The target was an arsenate reductase family protein from Lactococcus, with the sequence: MIDIYYRNGCTSSKKVLEYFERYGIAYHTHQVKQMTREKIYRALYLTDNGFDDLIKHNGNEQNEYHKEALNNMTVSSAIHYLQLHTEMIKTPIVISESQLLVGYNEEEIRQFIPRVKRSFIE

The starting design was an 82-residue minibinder, with the sequence: SLSPEERHLANLIKFMRFMAQDVKEARNAGEVAFLIHRYGGRFKGDPRVRRFVRRLNRALAEDPNYREVILALIEEFIRELQ

Folding the sequences together gives this model.
Amino acid sequence: MIDIYYRNGCTSSKKVLEYFERYGIAYHTHQVKQMTREKIYRALYLTDNGFDDLIKHNGNEQNEYHKEALNNMTVSSAIHYLQLHTEMIKTPIVISESQLLVGYNEEEIRQFIPRVKRSFIE
Amino acid sequence: SLSPEERHLANLIKFMRFMAQDVKEARNAGEVAFLIHRYGGRFKGDPRVRRFVRRLNRALAEDPNYREVILALIEEFIRELQ
């Protein structure tokens, strides 16, 4: 099962949804504010760089404040912090049991195409 | 006033206590594996931490009571650093 956590008005979220529709990939959508502890934990498990892969890179003072806070607490507390501050979460988050994509990336999104379909496309 | 080594040890102890807190609340072995990797990786330049992480991973793989064993190993490690 593929879950897509999106934000209204997010261009990257729209691009991912259009890609999945084009290739007939099944998914369920959710607002990013609905992201549970289990989903954030699984996303972290699948990241290369932890919380830095899940948060926006807009370079403002609020973003740097949030990064500092996350670096100085337990993993459990940092997850709860993200649930309270979902505006800092980068969207979309596309997640399955074993796969993660944060934001739109035309190379990485191909991981979600079933292997049989990839053969036809390539 | 603190030397670089004293600052490193204080920081290491702080995050090992954080790891113990998270392990107490972890819901399964997969979460514990992630916590060992995340907290241990933060200090991978310290050979004491690399040996400690190997002990934790062995307990996770081999002990049916891994949570209790891992918590005891964390407390022992903290004690040795003090």
């Amino acid at each position: 099962m593929i879950d897509i956590y999106y934000r209204n008005g997010c261009t990257s979220s729209k691009k991912v949804l259009e890609y999945f529709e084009r290739y007939g990939i099944a998914y369920h959508t959710h607002q990013v504010k609905q992201m549970t502890r289990e989903k954030i934990y699984r996303a972290l498990y699948l990241t290369d760089n932890g919380f830095d892969d899940l948060i926006k890179h807009n370079g403002n003072e609020q973003n740097e404040y949030h990064k500092e806070a996350l670096n100085n607490m337990t993993v459990s507390s940092a997850i709860h912090y993200l649930q309270l501050h979902t505006e800092m979460i980068k969207t979309p988050i596309v997640i399955s049991e074993s796969q993660l994509l944060v934001g739109y990336n035309e190379e990485e999104i191909r991981q979600f195409i079933p292997r049989v379909k990839r053969s036809f496309i390539e | 006033s603190l030397s670089p080594e004293e600052r490193h040890l204080a920081n290491l102890i702080k995050f090992m206590r954080f790891m113990a807190q998270d392990v107490k609340e972890a819901r399964n072995a997969g979460e514990v594996a992630f916590l060992i990797h995340r907290y241990g990786g933060r200090f991978k330049g310290d050979p004491r931490v690399r040996r400690f992480v190997r002990r934790l991973n062995r307990a996770l793989a081999e002990d049916p009571n891994y949570r209790e064993v891992i918590l005891a190993l964390i407390e022992e490690f903290i004690r040795e650093l003090q």

The site comprised two stretches of the target, one running from R37 to F51 and the other from N71 to S76. The binder's first helix lay along the latter, presenting K14, F18, Q21 and D22, while its second helix reached across both with E31, F34, L35, Y39 and R42. All structures were computed, and the effect of each substitution was inferred from the predicted interface rather than measured. Each design was made from, and compared with, the best one so far, here called the template.

The first substitution, G30->I in the binder's second helix, left the predicted hold on the target far looser than the template's. The glycine had only grazed target Y45, and the isoleucine variant could not be placed on the target with confidence. A bulky, branched side chain may not have fitted where there had been none.

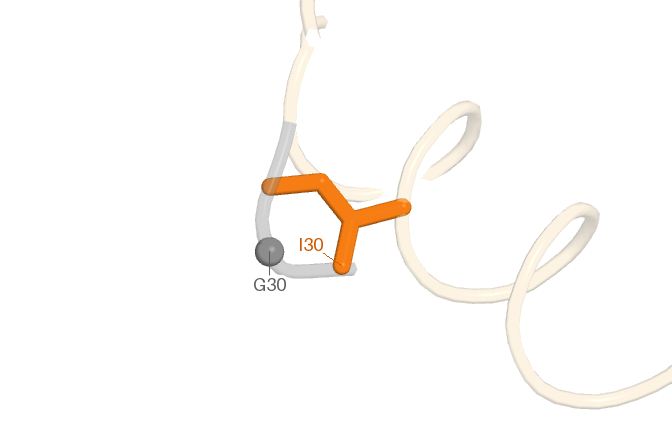
G30->I laid onto the template's pose, with the old side chain in gray and the new in orange; target residues, blue in close-ups, are too distant to be drawn. In every panel, a dashed line is a polar contact in that particular model; the text counts only contacts that most of the models share.

For the D22->K variant, the computed affinity declined steeply. From the first helix, the aspartate had hydrogen-bonded to the backbone of target V75 and S76 and to the S76 side chain, while resting against V75. Lysine gave no reliable binding arrangement, perhaps because a long, positive side chain cannot accept hydrogen bonds as a short carboxylate does.

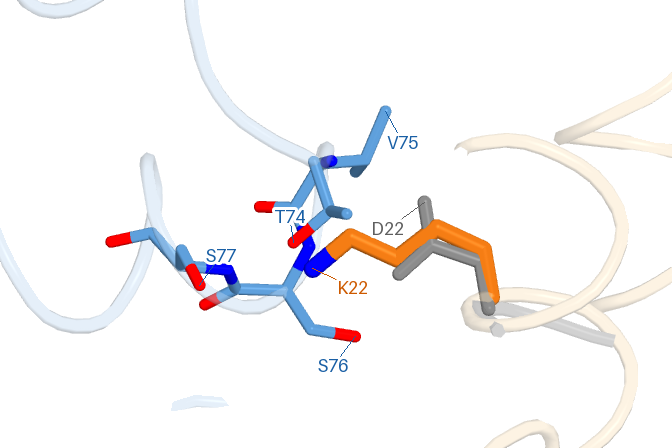
D22->K laid onto the template's pose, beside target T74, V75, S76 and S77.

The modelled interface after F18->R was plausibly much less stable. This first-helix phenylalanine had lain against M73 and T74 in a target loop, whereas the arginine variant had no well-defined position on the target. The patch appeared to suit a flat, nonpolar ring better than a flexible, charged chain.

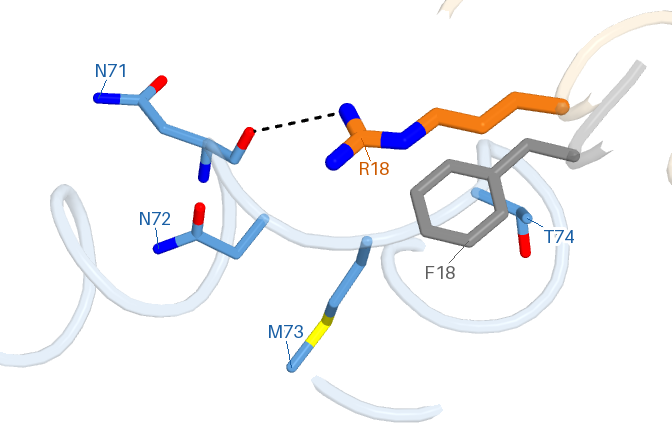
F18->R, with target N71, N72, M73 and T74.

Relative to the template, F18->K made the predicted interaction weaker. Lysine kept the contact with target T74 and added a hydrogen bond to the backbone of N72, but no longer lay against M73. Binder Y39 also lost its hydrogen bond to the backbone of target V75. The cost was smaller than with arginine, but the new polar contact apparently did not make up for the ring.

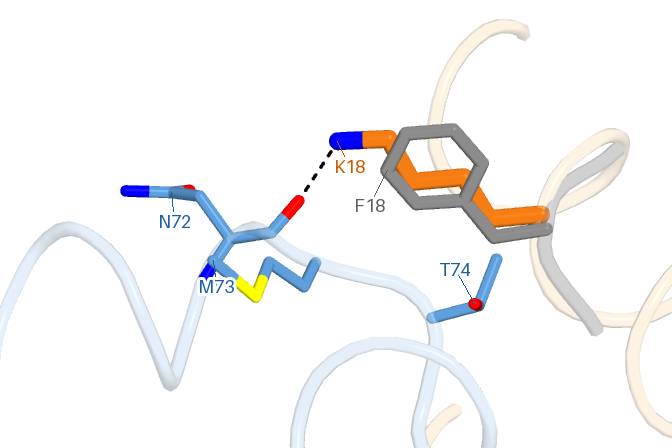
F18->K, with target N72, M73 and T74.

E31->Y left the binder's modelled grip far looser. In the second helix, the glutamate had formed a salt bridge with target R37 and leaned on Y41. Tyrosine offered a ring that might have met Y41 but removed the negative charge, and no dependable complex emerged.

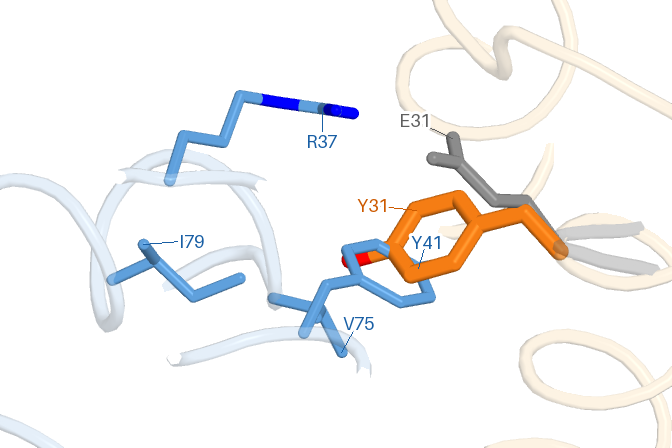
E31->Y laid onto the template's pose, beside target R37, Y41, V75 and I79.

For E31->I, the predicted affinity also fell sharply. The binder's placement was again uncertain, so no new contacts could be assigned. That neither an aromatic nor an aliphatic side chain could replace glutamate suggested that pairing with target R37 mattered more here than added nonpolar surface.

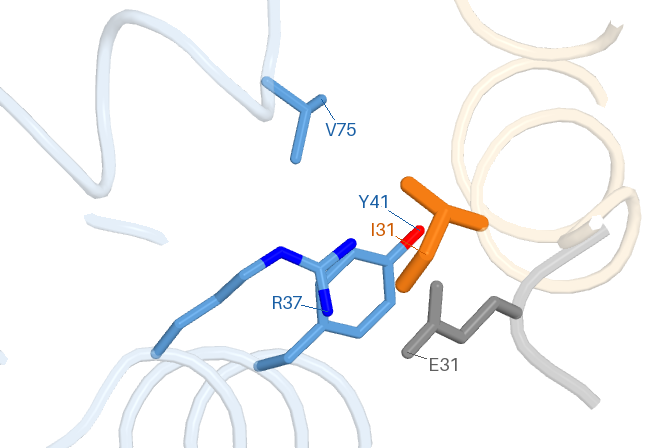
E31->I laid onto the template's pose, beside target R37, Y41 and V75.

After D22->N, the computed interface was plausibly far less stable. Asparagine is close to aspartate in size and can still accept hydrogen bonds, yet no trustworthy arrangement against target V75 and S76 remained. These residues begin a helix, where exposed backbone amides often favor a negative partner. Together with the lysine result, this pointed to a need for the charge itself.

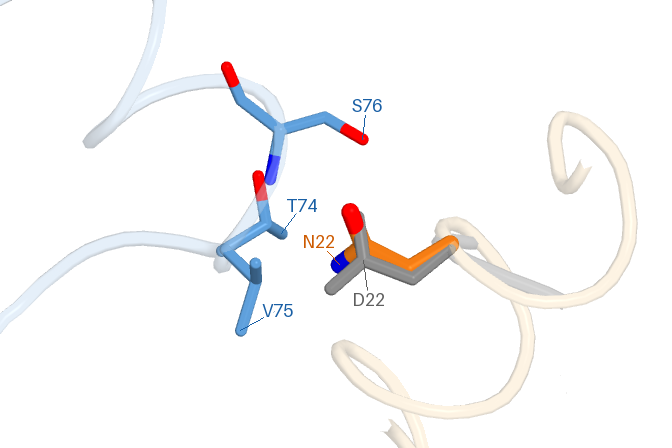
D22->N laid onto the template's pose, beside target T74, V75 and S76.

Compared with the template, still the starting design, R38->V made the predicted interaction much stronger. The second-helix arginine had only brushed target G50, F51 and V75, whereas valine settled against V75 and the binder shifted. Binder K14 gained a hydrogen bond to the backbone of target N71, and binder F15 and F18 came to rest on target N71 and N72, respectively. Binder D22 lost its packing against target V75, and binder R27 drew away from target R37. A compact hydrophobic residue probably suited this largely nonpolar spot better than a long, charged one. This design became the template.

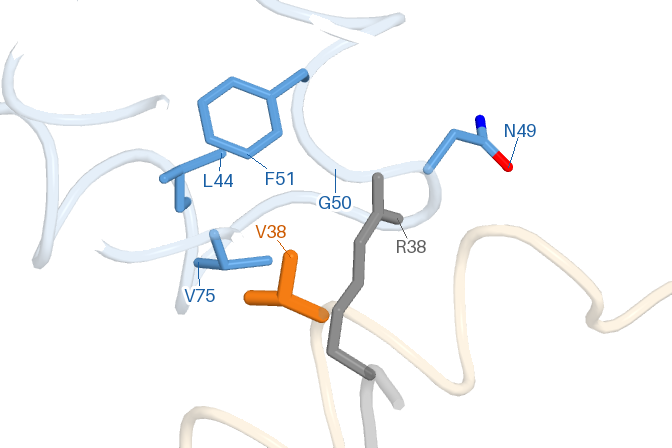
R38->V, with target L44, N49, G50, F51 and V75.

H37->M loosened the predicted hold relative to the new template. The histidine, in the second helix, had lain on target Y45 and hydrogen-bonded to the backbone of Y45 and T47. Methionine preserved only the packing, and binder F34 also lost contact with target V75. The missing hydrogen bonds were the likeliest cause.

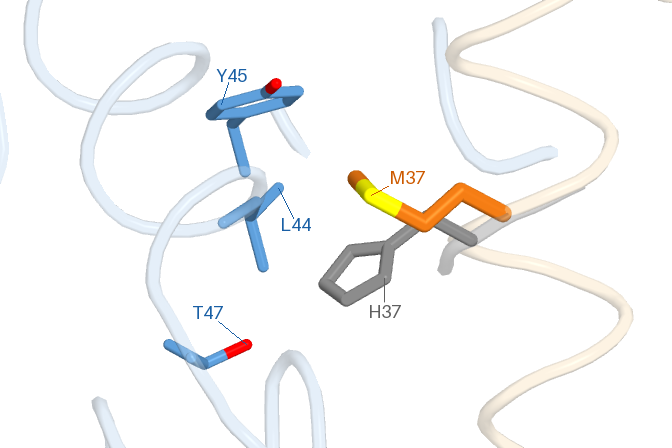
H37->M, with target L44, Y45 and T47.

For the K14->T variant, the expected affinity declined. The lysine had extended from the first helix to hydrogen-bond with target N72 and the backbone of N71. Threonine made no lasting contact with the target, presumably because it was too short to reach.

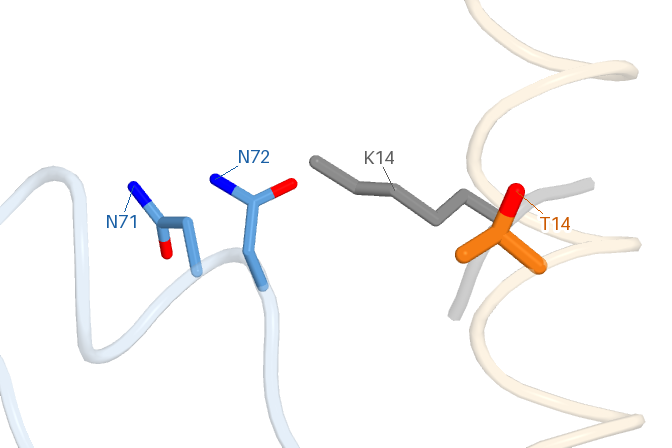
K14->T, with target N71 and N72.

The modelled interface after F34->A was plausibly far more stable. From the second helix, phenylalanine had touched target Y41, L44, Y45, V75 and I79, of which alanine kept only Y41 and Y45. Target R37 regained its salt bridge with binder E31, and binder R27 returned to its side. Meanwhile, binder K14 lost its bond to the backbone of target N71, and binder Q21 and D22 came off target T74. The contacts alone did not explain so large a gain, although the ring may have kept the helix from seating comfortably. This design, carrying R38->V + F34->A, became the template.

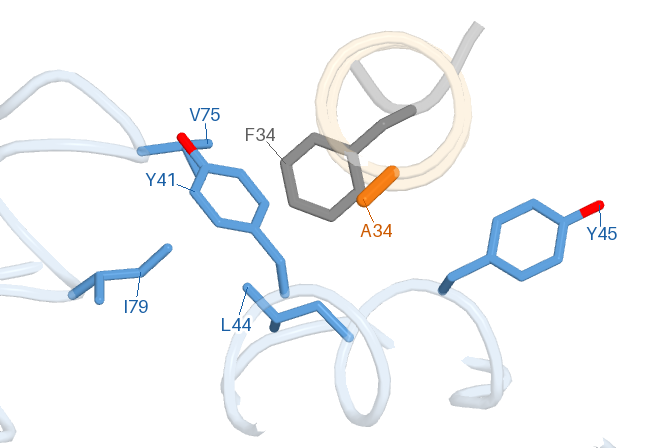
F34->A, with target Y41, L44, Y45, V75 and I79.

Relative to that template, P64->E made the computed interaction neither stronger nor weaker. The position lay in a binder loop, where neither proline nor glutamate engaged the target consistently, and the substitution was not carried forward.

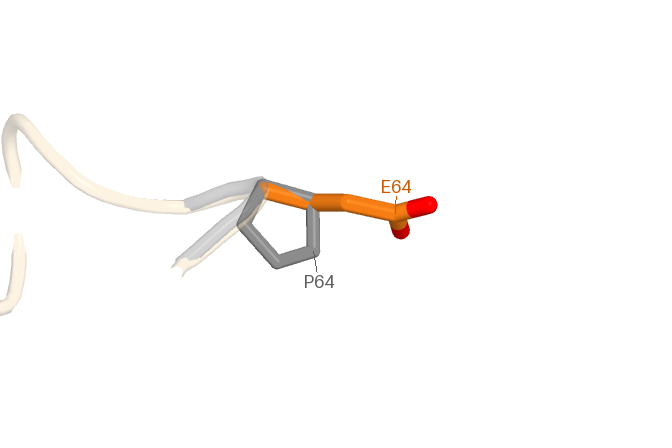
P64->E, with no target residue near enough to be drawn.

K14->Y left the predicted hold about as it was, and lysine was retained. Its hydrogen bond to target N72 gave way to a glancing contact from tyrosine, so that bond seemed dispensable. The earlier cost of threonine may have reflected its shortness, or the loss of the bond to target N71, which the present template already lacked.

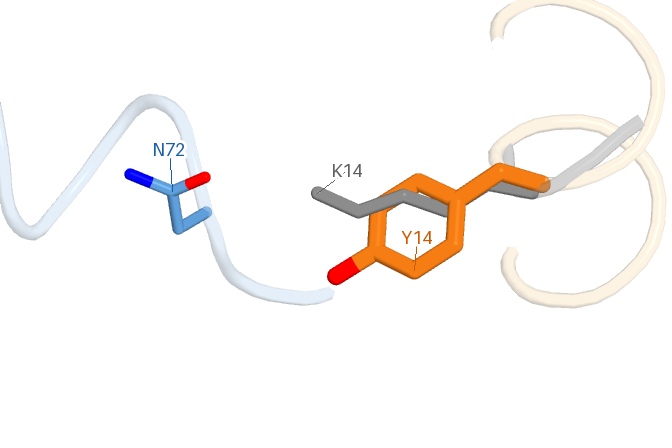
K14->Y, with target N72.

For the R27->E variant, the computed affinity held steady. The arginine, in a binder loop, had rested against target R37 despite their like charges, and glutamate replaced this with a salt bridge. The better charge match brought no evident benefit, possibly because ion pairs on flexible loops compete poorly with water. The template was unchanged.

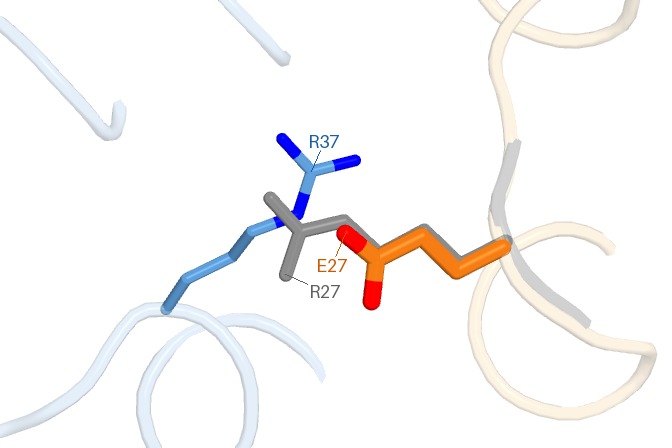
R27->E, with target R37.

After H37->K, the predicted interface was plausibly as stable as before, and histidine was kept. Lysine reproduced both the packing against target Y45 and the hydrogen bonds to the backbone of Y45 and T47. Set beside the methionine result, this suggested that the position needed a hydrogen-bond donor of sufficient reach, with or without a ring.

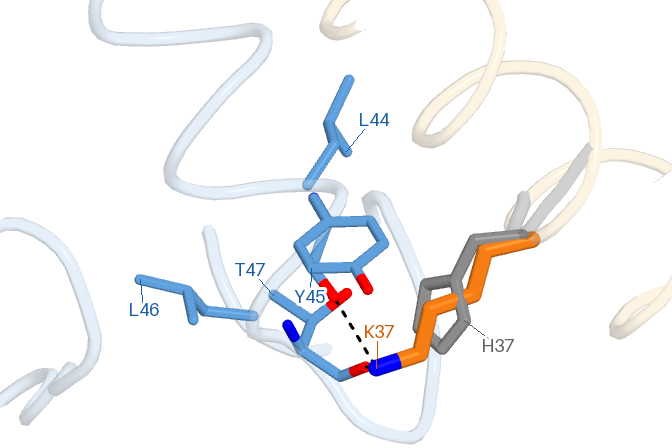
H37->K, with target L44, Y45, L46 and T47.

E25->A neither strengthened nor weakened the modelled interaction appreciably, and was not adopted. The first-helix glutamate had only skimmed target R37, and alanine made no persistent contact, so there was probably little to lose.

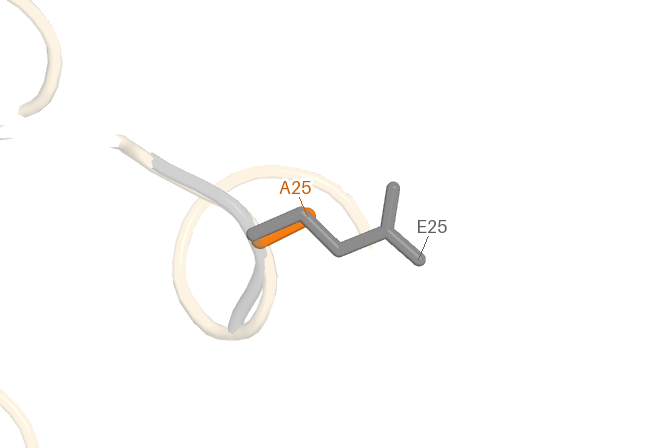
E25->A, with no target residue near enough to be drawn.

The best design overall carried R38->V + F34->A. Its interface was modelled with confidence, and it was predicted to bind far better than the starting design.

Its sequence was: SLSPEERHLANLIKFMRFMAQDVKEARNAGEVAALIHVYGGRFKGDPRVRRFVRRLNRALAEDPNYREVILALIEEFIRELQ

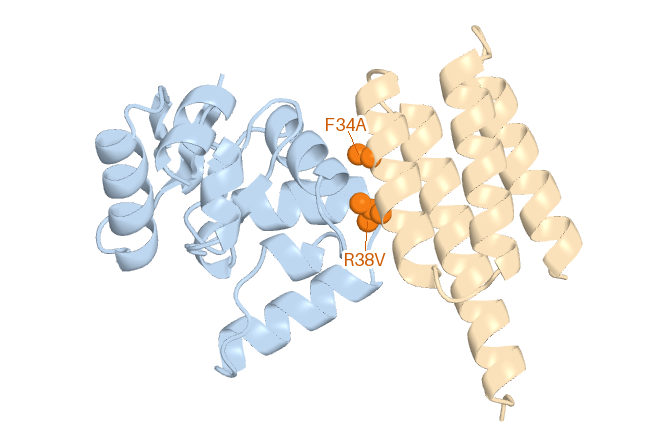
The whole final complex, with the target in pale blue, the binder in pale orange and the side chains from R38->V + F34->A as orange spheres.

Taken together, the predictions favored a binder with small nonpolar residues in the middle of its second helix and specific polar contacts around them. Alanine at binder position 34 lay against target Y41 and Y45, and valine at 38 against target L44 and V75. The surrounding positions called for aspartate at 22 to meet target V75 and S76, glutamate at 31 to pair with target R37, phenylalanine at 18 to cover target M73 and T74, and a donor such as histidine or lysine at 37 for the backbone of target Y45 and T47. Binder A33, L35, Y39 and K44 also made contacts in the final complex but were never varied. Position 14 accepted lysine or tyrosine, and positions 25, 27 and 64 tolerated the substitutions tried. The predictions argued against bulk at 30 or 34, arginine at 38, a positive charge at 18, threonine at 14, a side chain unable to donate hydrogen bonds at 37, and removal of the negative charge at 22 or 31.